User: What is the target, and where does the binder sit on it?

Reply: It is a DUF4272 domain-containing protein from Bacillales, possibly just one domain of it. The site is mostly helical, mixing nonpolar patches with acidic side chains. All structures and binding effects here are inferred by computation, not observed.

User: I have the target and a 73-residue minibinder as the first reference.

Target: MKSTKNRKKKSEKILKTLKVPINKHLPLTENEEEVSLRTKEEIINRIISLAIVSAKAMEAPPEKIDEFIERYNANELFTEEEQKFLMKKHLNQNELIQYSWKLECIWLLLWSVNLIPDIDVPADTCNAEYVFETVFLHSKQELLDKSTLKPTSDILDSLDFIYRAHWAVREAQINHLEVPSSLDEGVVYERHYTLNWLVNYMDQEWEEISTDT

Starting binder: MRSSRRSKSGLSAAERLKARLRAFIEHWEKILSGEADYPVSPFFYDPDGDDEEIREVALEQIARLRERLAEFD

Predicted structure:
Amino acid sequence: MKSTKNRKKKSEKILKTLKVPINKHLPLTENEEEVSLRTKEEIINRIISLAIVSAKAMEAPPEKIDEFIERYNANELFTEEEQKFLMKKHLNQNELIQYSWKLECIWLLLWSVNLIPDIDVPADTCNAEYVFETVFLHSKQELLDKSTLKPTSDILDSLDFIYRAHWAVREAQINHLEVPSSLDEGVVYERHYTLNWLVNYMDQEWEEISTDT
Amino acid sequence: MRSSRRSKSGLSAAERLKARLRAFIEHWEKILSGEADYPVSPFFYDPDGDDEEIREVALEQIARLRERLAEFD
Repeated sequence: MKSTKNRKKKSEKILKTLKVPINKHLPLTENEEEVSLRTKEEIINRIISLAIVSAKAMEAPPEKIDEFIERYNANELFTEEEQKFLMKKHLNQNELIQYSWKLECIWLLLWSVNLIPDIDVPADTCNAEYVFETVFLHSKQELLDKSTLKPTSDILDSLDFIYRAHWAVREAQINHLEVPSSLDEGVVYERHYTLNWLVNYMDQEWEEISTDT
Repeated sequence: MRSSRRSKSGLSAAERLKARLRAFIEHWEKILSGEADYPVSPFFYDPDGDDEEIREVALEQIARLRERLAEFD
């Protein structure tokens, strides 16, 4: 209770600095005792599967996609929707957009296991080349060995911030206003989605994650 | 629903994908010019690859990315 009130205040202070509207009436987010994080192995598996589908969306050659699937034994890691996408020969624009945006999910997950040092304000998209380099230059075992799950408090700080930022994005959208200029609405959405999965929000699996607030 | 959205940069989701495709093209162009080293290309990492193989990969990837980029306009 005390830590969640302090977490809310910390998030609201950051949002004020970013000139993002604040809804003081939003509830407190879950504390450390109320969440059950995904395991490091679950996170690395999700990173790998997302990296492969986003690589396809970024025009990786089919033979390299097959190579990555074999290298990581990834066939069992994909969701049904990801498997359908991987089997398609002709990708429509919406699918390319959807799966290229998964890079923002990977960025958050790499941060959550200390494979990248910092996560900035959700103002711009991540560097796709750096994401693919961080994942594909290593075996699964090397990724596991190099990674360390962040403290739950760090993850919940990020979740509380993104939850409140996402309200502001949605409020602007509902009222037909411009999203605050310090935020990228797509990056905010993908991080919120990913953080809800990471904390096992409502026991939802990857394709079922809600970002209602 | 999520097919067209505005962002901080004023770019739609499609425009941002196009920007990523252009950034990948620029990455390969830097490899061709010698401004970047081959190991920074995760799809085609070969530490033993020679300069001509690297050039062939870069040219092919640029062509594929440009073809995809053209489909958005």

Take the binder mutations M1P, R5E and A13P. Met1 and Arg5 have no steady target contact, and Ala13 grazes target Ile97 and Trp101. Does this mutant leave binding intact?

Reply: Yes, and predicted binding improves, making it the reference. Pro13 packs on target Trp101, while Pro1 and Glu5 make no steady contact. Proline may suit the start of the first helix, but no mutation here is tested alone.

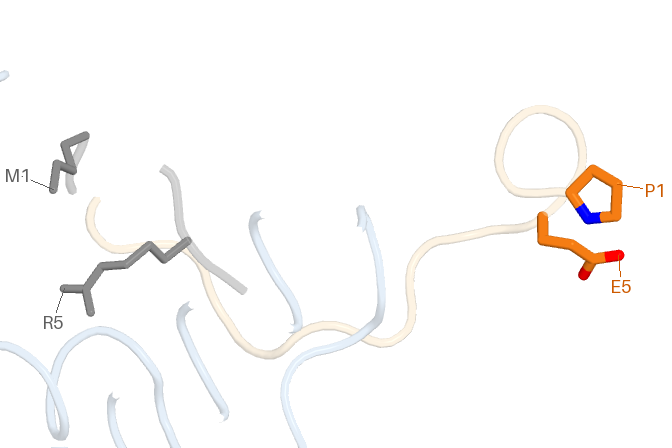
M1P and R5E, with the old binder laid onto the new pose, old side chains gray and new ones orange; target residues, blue in close-ups, are too distant to draw. Here and below, any dashes link polar atoms that lie close in one sampled model; the discussion ignores those that don't recur across predictions.

User: Trp28, in the first helix, has no steady target contact. Is W28Y a gain, a loss or neutral?

Reply: A predicted gain, and it is carried forward. Tyr28 has no steady contact either, so the contacts don't explain it.

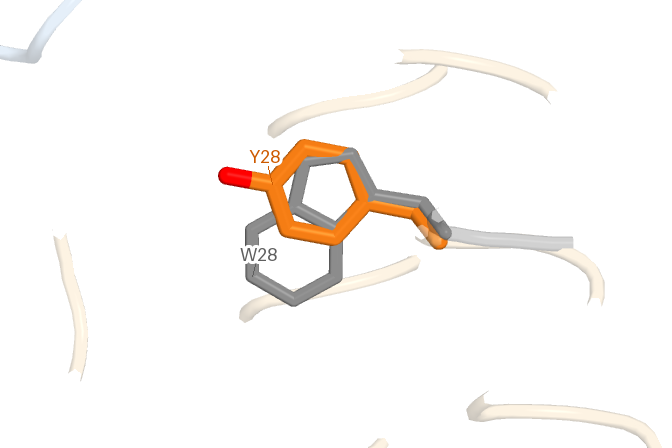
W28Y, with no target residue near enough to draw.

User: Consider L17N, F43W, Q61N and R68F. Leu17 packs on target Leu96 and Ile97, and loop residue Phe43 on target Ala55, Ala60, Phe68, Phe132 and Phe136. In the second helix, Gln61 hydrogen-bonds to target Glu59's backbone, and Arg68 forms a salt bridge with its side chain. What would you expect?

Reply: Probably much weaker binding, and the reference stays. No reliable pose emerges. Lost nonpolar packing, a crowded pocket or the missing salt bridge could each contribute.

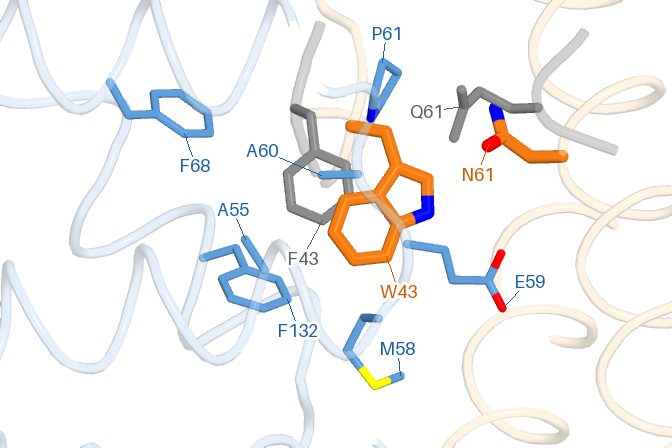
F43W and Q61N with target Met58, Glu59, Phe68 and Phe132.

User: How does S7N, R68A, E71G, F72E fare against the reference? Ser7 has no steady contact, Arg68 pairs with target Glu59, Glu71 brushes target Gln93, and Phe72 packs on target Gln93, Leu96 and Ile97.

Reply: Far worse, by prediction. The pose shifts. Asn7 and Glu72 hydrogen-bond to target Asp184 and Gln93 respectively, and Gly71 loses contact. The new bonds probably cannot repay the lost salt bridge and nonpolar packing.

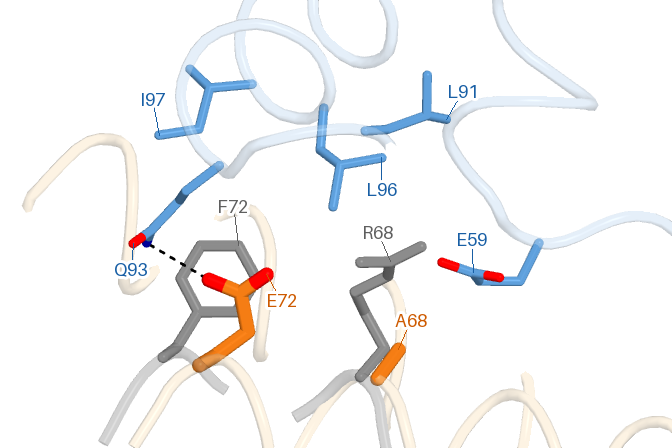
F72E and R68A with target Glu59, Gln93, Leu96 and Ile97.

User: Arg16 forms salt bridges with target Asp124 and Asp184, Leu17 covers target Leu96 and Ile97, and Ala23 just reaches target Glu129. Do R16E, L17A and A23S make the association less stable?

Reply: Yes, much less stable in the prediction. In a shifted pose, Glu16 hydrogen-bonds to target Thr125 and Ser23 to target Glu129, while Ala17 loses target Leu96. Placing a negative charge near the aspartates is a plausible cost, as is shrinking the leucine.

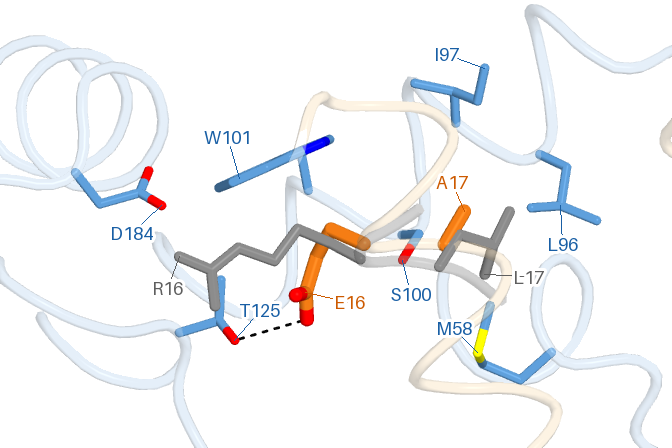
R16E and L17A with target Leu96, Ile97, Thr125 and Asp184.

User: Do R16Y, L17A and R64L leave binding intact? Arg16 and Leu17 start as before, and Arg64 pairs with target Glu59.

Reply: No, predicted binding is badly impaired. The pose moves, and Tyr16 hydrogen-bonds to target Glu104 and the Ser100 backbone. Ala17 again loses target Leu96, and Leu64 hardly reaches target Glu59. Removing positive charge from this acidic surface may hurt, though L17A is shared with the previous mutant and could matter in both.

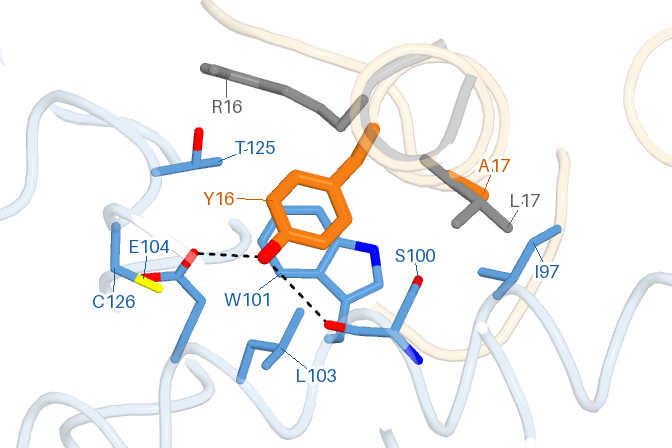
R16Y and L17A with target Ile97, Ser100, Trp101 and Glu104.

User: Loop residue Phe44 packs on target Pro61 and Lys64. How would you label F44V: gain, loss or neutral?

Reply: A computed gain, so it becomes the reference. Val44 has no steady contact, but the pose shifts, bringing binder Pro42 onto target Glu133 and Phe136, and moving binder Pro13 from target Trp101 to Ile97. The smaller side chain may let the loop settle better.

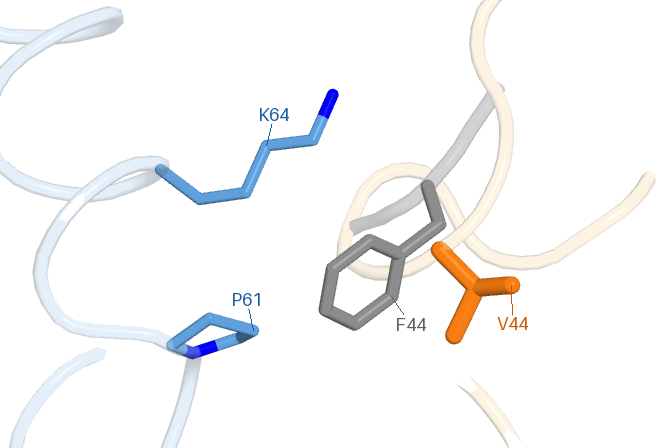
F44V with target Pro61 and Lys64.

User: What should L21K, P39H, Y45Q and R68V do to binding? Leu21 packs on target Met58, Pro39 has no steady contact, Tyr45's backbone bonds to target Lys64, and Arg68 contacts target Glu59, Leu91 and Leu96.

Reply: Probably weaken it greatly. Lys21 gains a salt bridge to target Glu59 but leaves Met58, and Val68 keeps only packing on that glutamate. His39 grazes target Leu137, and Gln45 retains the backbone bond. The new charge pair seemingly cannot replace what Leu21 and Arg68 supply.

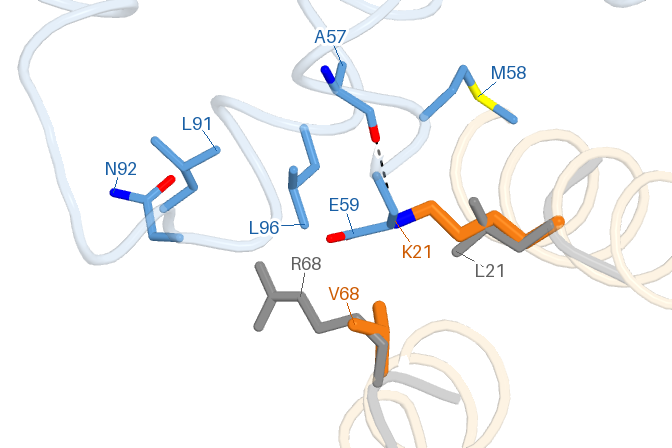
L21K and R68V with target Met58, Glu59, Leu91 and Leu96.

User: Phe43 sits among target Ala55, Ala60, Pro61, Phe68, Phe132 and Phe136. How does F43K alone compare with the reference?

Reply: It is predicted to fare far worse, with no dependable pose. This single mutation isolates the position: the nonpolar pocket likely needs the ring and accommodates a charge poorly.

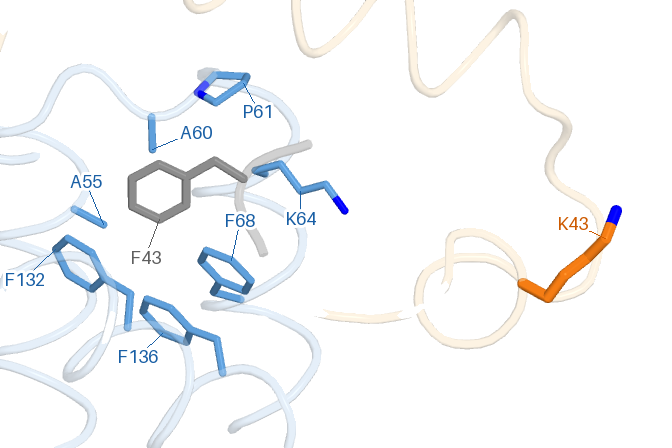
F43K laid onto the earlier pose, with target Ala55, Phe68, Phe132 and Phe136.

User: Val40, in the same loop, has no steady contact. Does V40K destabilize the association?

Reply: Yes, the modelled association is less stable, so the reference stays. Lys40 packs on target Leu137, while binder His27 loses its hold on target Glu129. That indirect loss may be the cost, but the link is unclear.

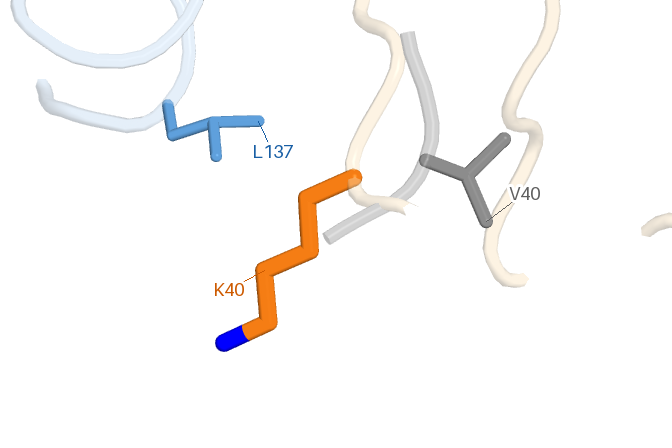
V40K with target Leu137.

User: Does binding survive P1M, R2P, P42A and F43K? Pro1 skims target Tyr189, Arg2 has no steady contact, Pro42 lies on target Phe132, Glu133 and Phe136, and Phe43 fills its pocket.

Reply: No, predicted binding suffers severely, and no pose is trustworthy. F43K does this by itself, so little can be said about the others.

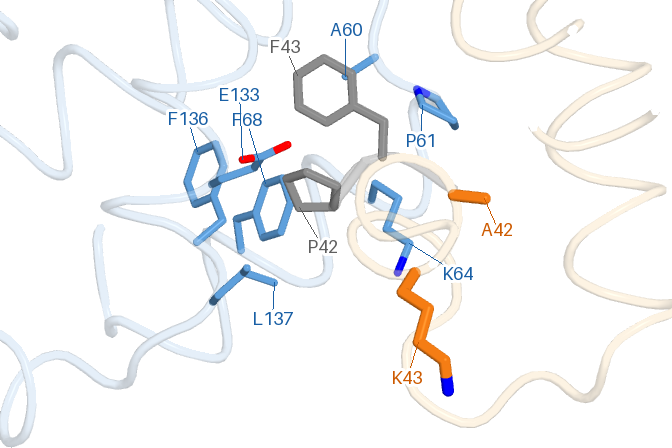
F43K and P42A laid onto the earlier pose, with target Phe68, Glu133 and Phe136.

User: Arg20, in the first helix, pairs with target Glu104 and bonds to the backbone of target Ser100 and Cys126. Leu21 rests on target Met58, and Arg68 pairs with target Glu59. Is R20T, L21I, R68Y a gain, a loss or neutral?

Reply: A large predicted loss, without a credible pose. Threonine is probably too short to reproduce Arg20's network, and tyrosine lacks Arg68's charge, but their effects can't be separated.

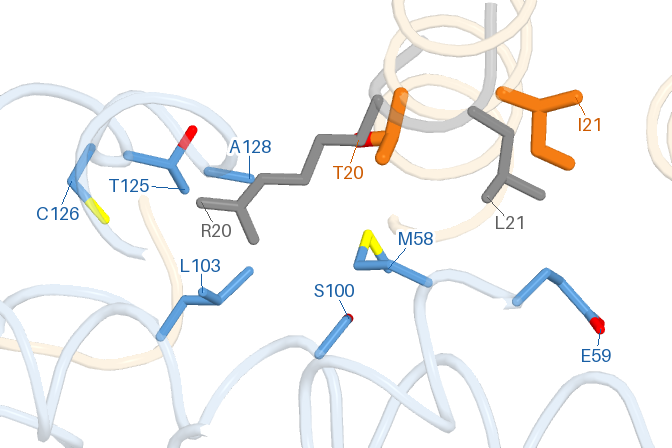
R20T and L21I laid onto the earlier pose, with target Met58, Ser100 and Cys126.

User: What would you expect from R64K, given Arg64's salt bridge to target Glu59?

Reply: Probably weaker binding. Lys64 packs on that glutamate and bonds to its backbone, but the salt bridge disappears. Arginine's reach and shape seem to matter beyond its charge.

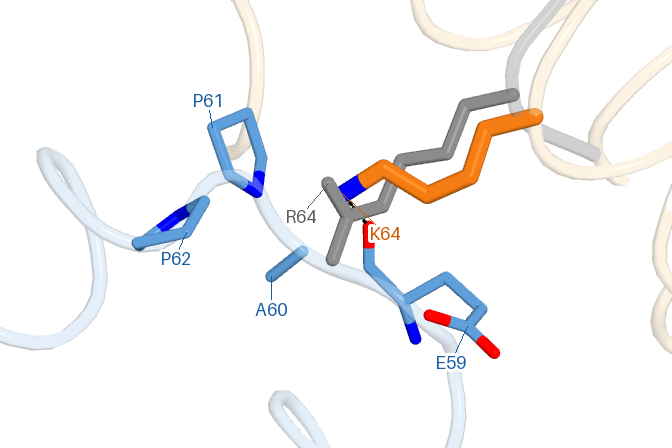
R64K with target Glu59, Ala60, Pro61 and Pro62.

User: How does L17I, R20K, L65V fare? Leu17 covers target Leu96 and Ile97, Arg20 holds the network just described, and Leu65 packs on target Glu59.

Reply: Far worse than the reference, as computed, with a shifted pose. Lys20 bonds to target Thr125 and Cys126 but loses Glu104 and Ser100. Ile17 trades target Leu96 for Ser100, and Val65 scarcely meets target Glu59. Similar chemistry apparently isn't enough when the shapes change together.

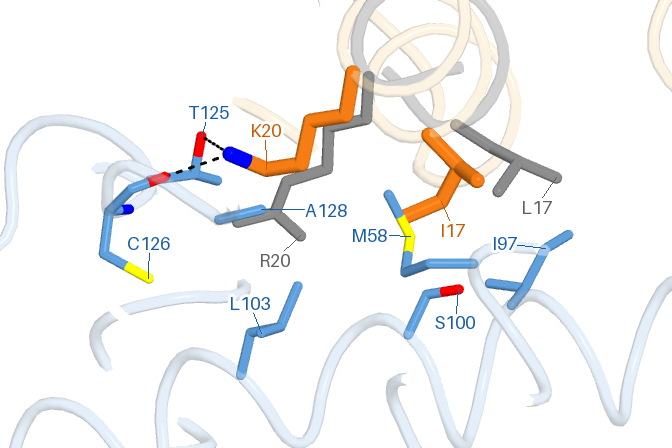
R20K and L17I with target Ile97, Ser100, Thr125 and Cys126.

User: Glu5 lies near the like-charged target Glu185, Arg6 grazes that residue, and Phe43 occupies its pocket. Do E5L, R6K and F43N make the complex less stable?

Reply: Yes, far less stable by prediction, with no convincing pose. Small, polar asparagine probably leaves the pocket unfilled, outweighing any relief from charge repulsion.

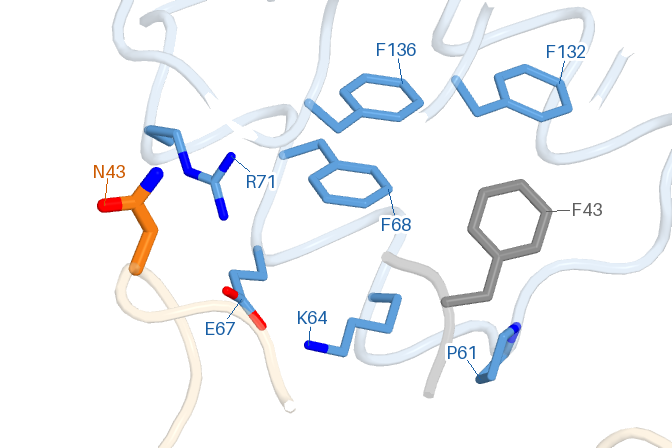
F43N laid onto the earlier pose, with target Phe68, Phe132 and Phe136.

User: Do S3L, L21Y, H27S and V40K leave binding intact? Ser3 and Val40 have no steady contact, Leu21 packs on target Met58, and His27 hydrogen-bonds to target Glu129.

Reply: Yes, and predicted binding improves, so all are carried forward. Leu3 packs on target Glu185, Tyr21 keeps Met58 while bonding to the target's Ala57 backbone, and Ser27 preserves the bond to target Glu129. Lys40 only brushes target Glu133 and Leu137. Since V40K alone is unfavorable, the benefit likely comes from the others or the combination.

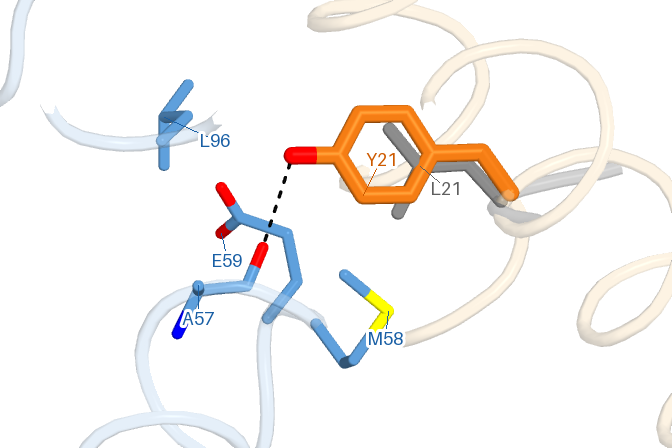
L21Y with target Ala57, Met58, Glu59 and Leu96.

User: Which design is best overall?

Reply: That mutant, combining M1P, S3L, R5E, A13P, L21Y, H27S, W28Y, V40K and F44V. Its predicted binding is far better than the start's, with a confidently modelled interface.

Final binder: PRLSERSKSGLSPAERLKARYRAFIESYEKILSGEADYPKSPFVYDPDGDDEEIREVALEQIARLRERLAEFD

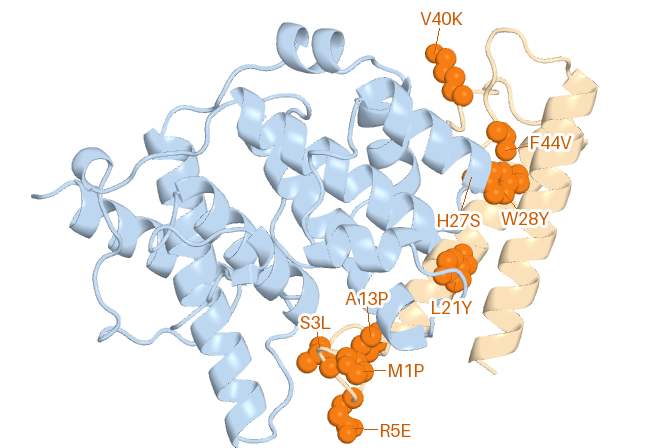
The final complex, target pale blue and binder pale orange, with side chains that differ from the start as orange spheres.

User: What does this target want from a binder?

Reply: The predictions favor phenylalanine at binder position 43, in the pocket lined by target Phe68, Phe132 and Phe136, with Pro42 nearby and a smaller residue such as valine at 44. They favor arginines facing the acids: Arg16 toward target Asp124 and Asp184, Arg20 toward Glu104, and Arg64 and Arg68 toward Glu59. Binder Leu17 covers target Leu96 and Ile97, while binder Tyr21 and Phe24 pack on target Met58.

They argue against charged or small polar residues at 43, lysine at 64, and probably shortening Leu17 or replacing the other arginines. Positions 43, 44 and 64 have support from single mutations; the rest of this advice relies on combined mutations or modelled contacts.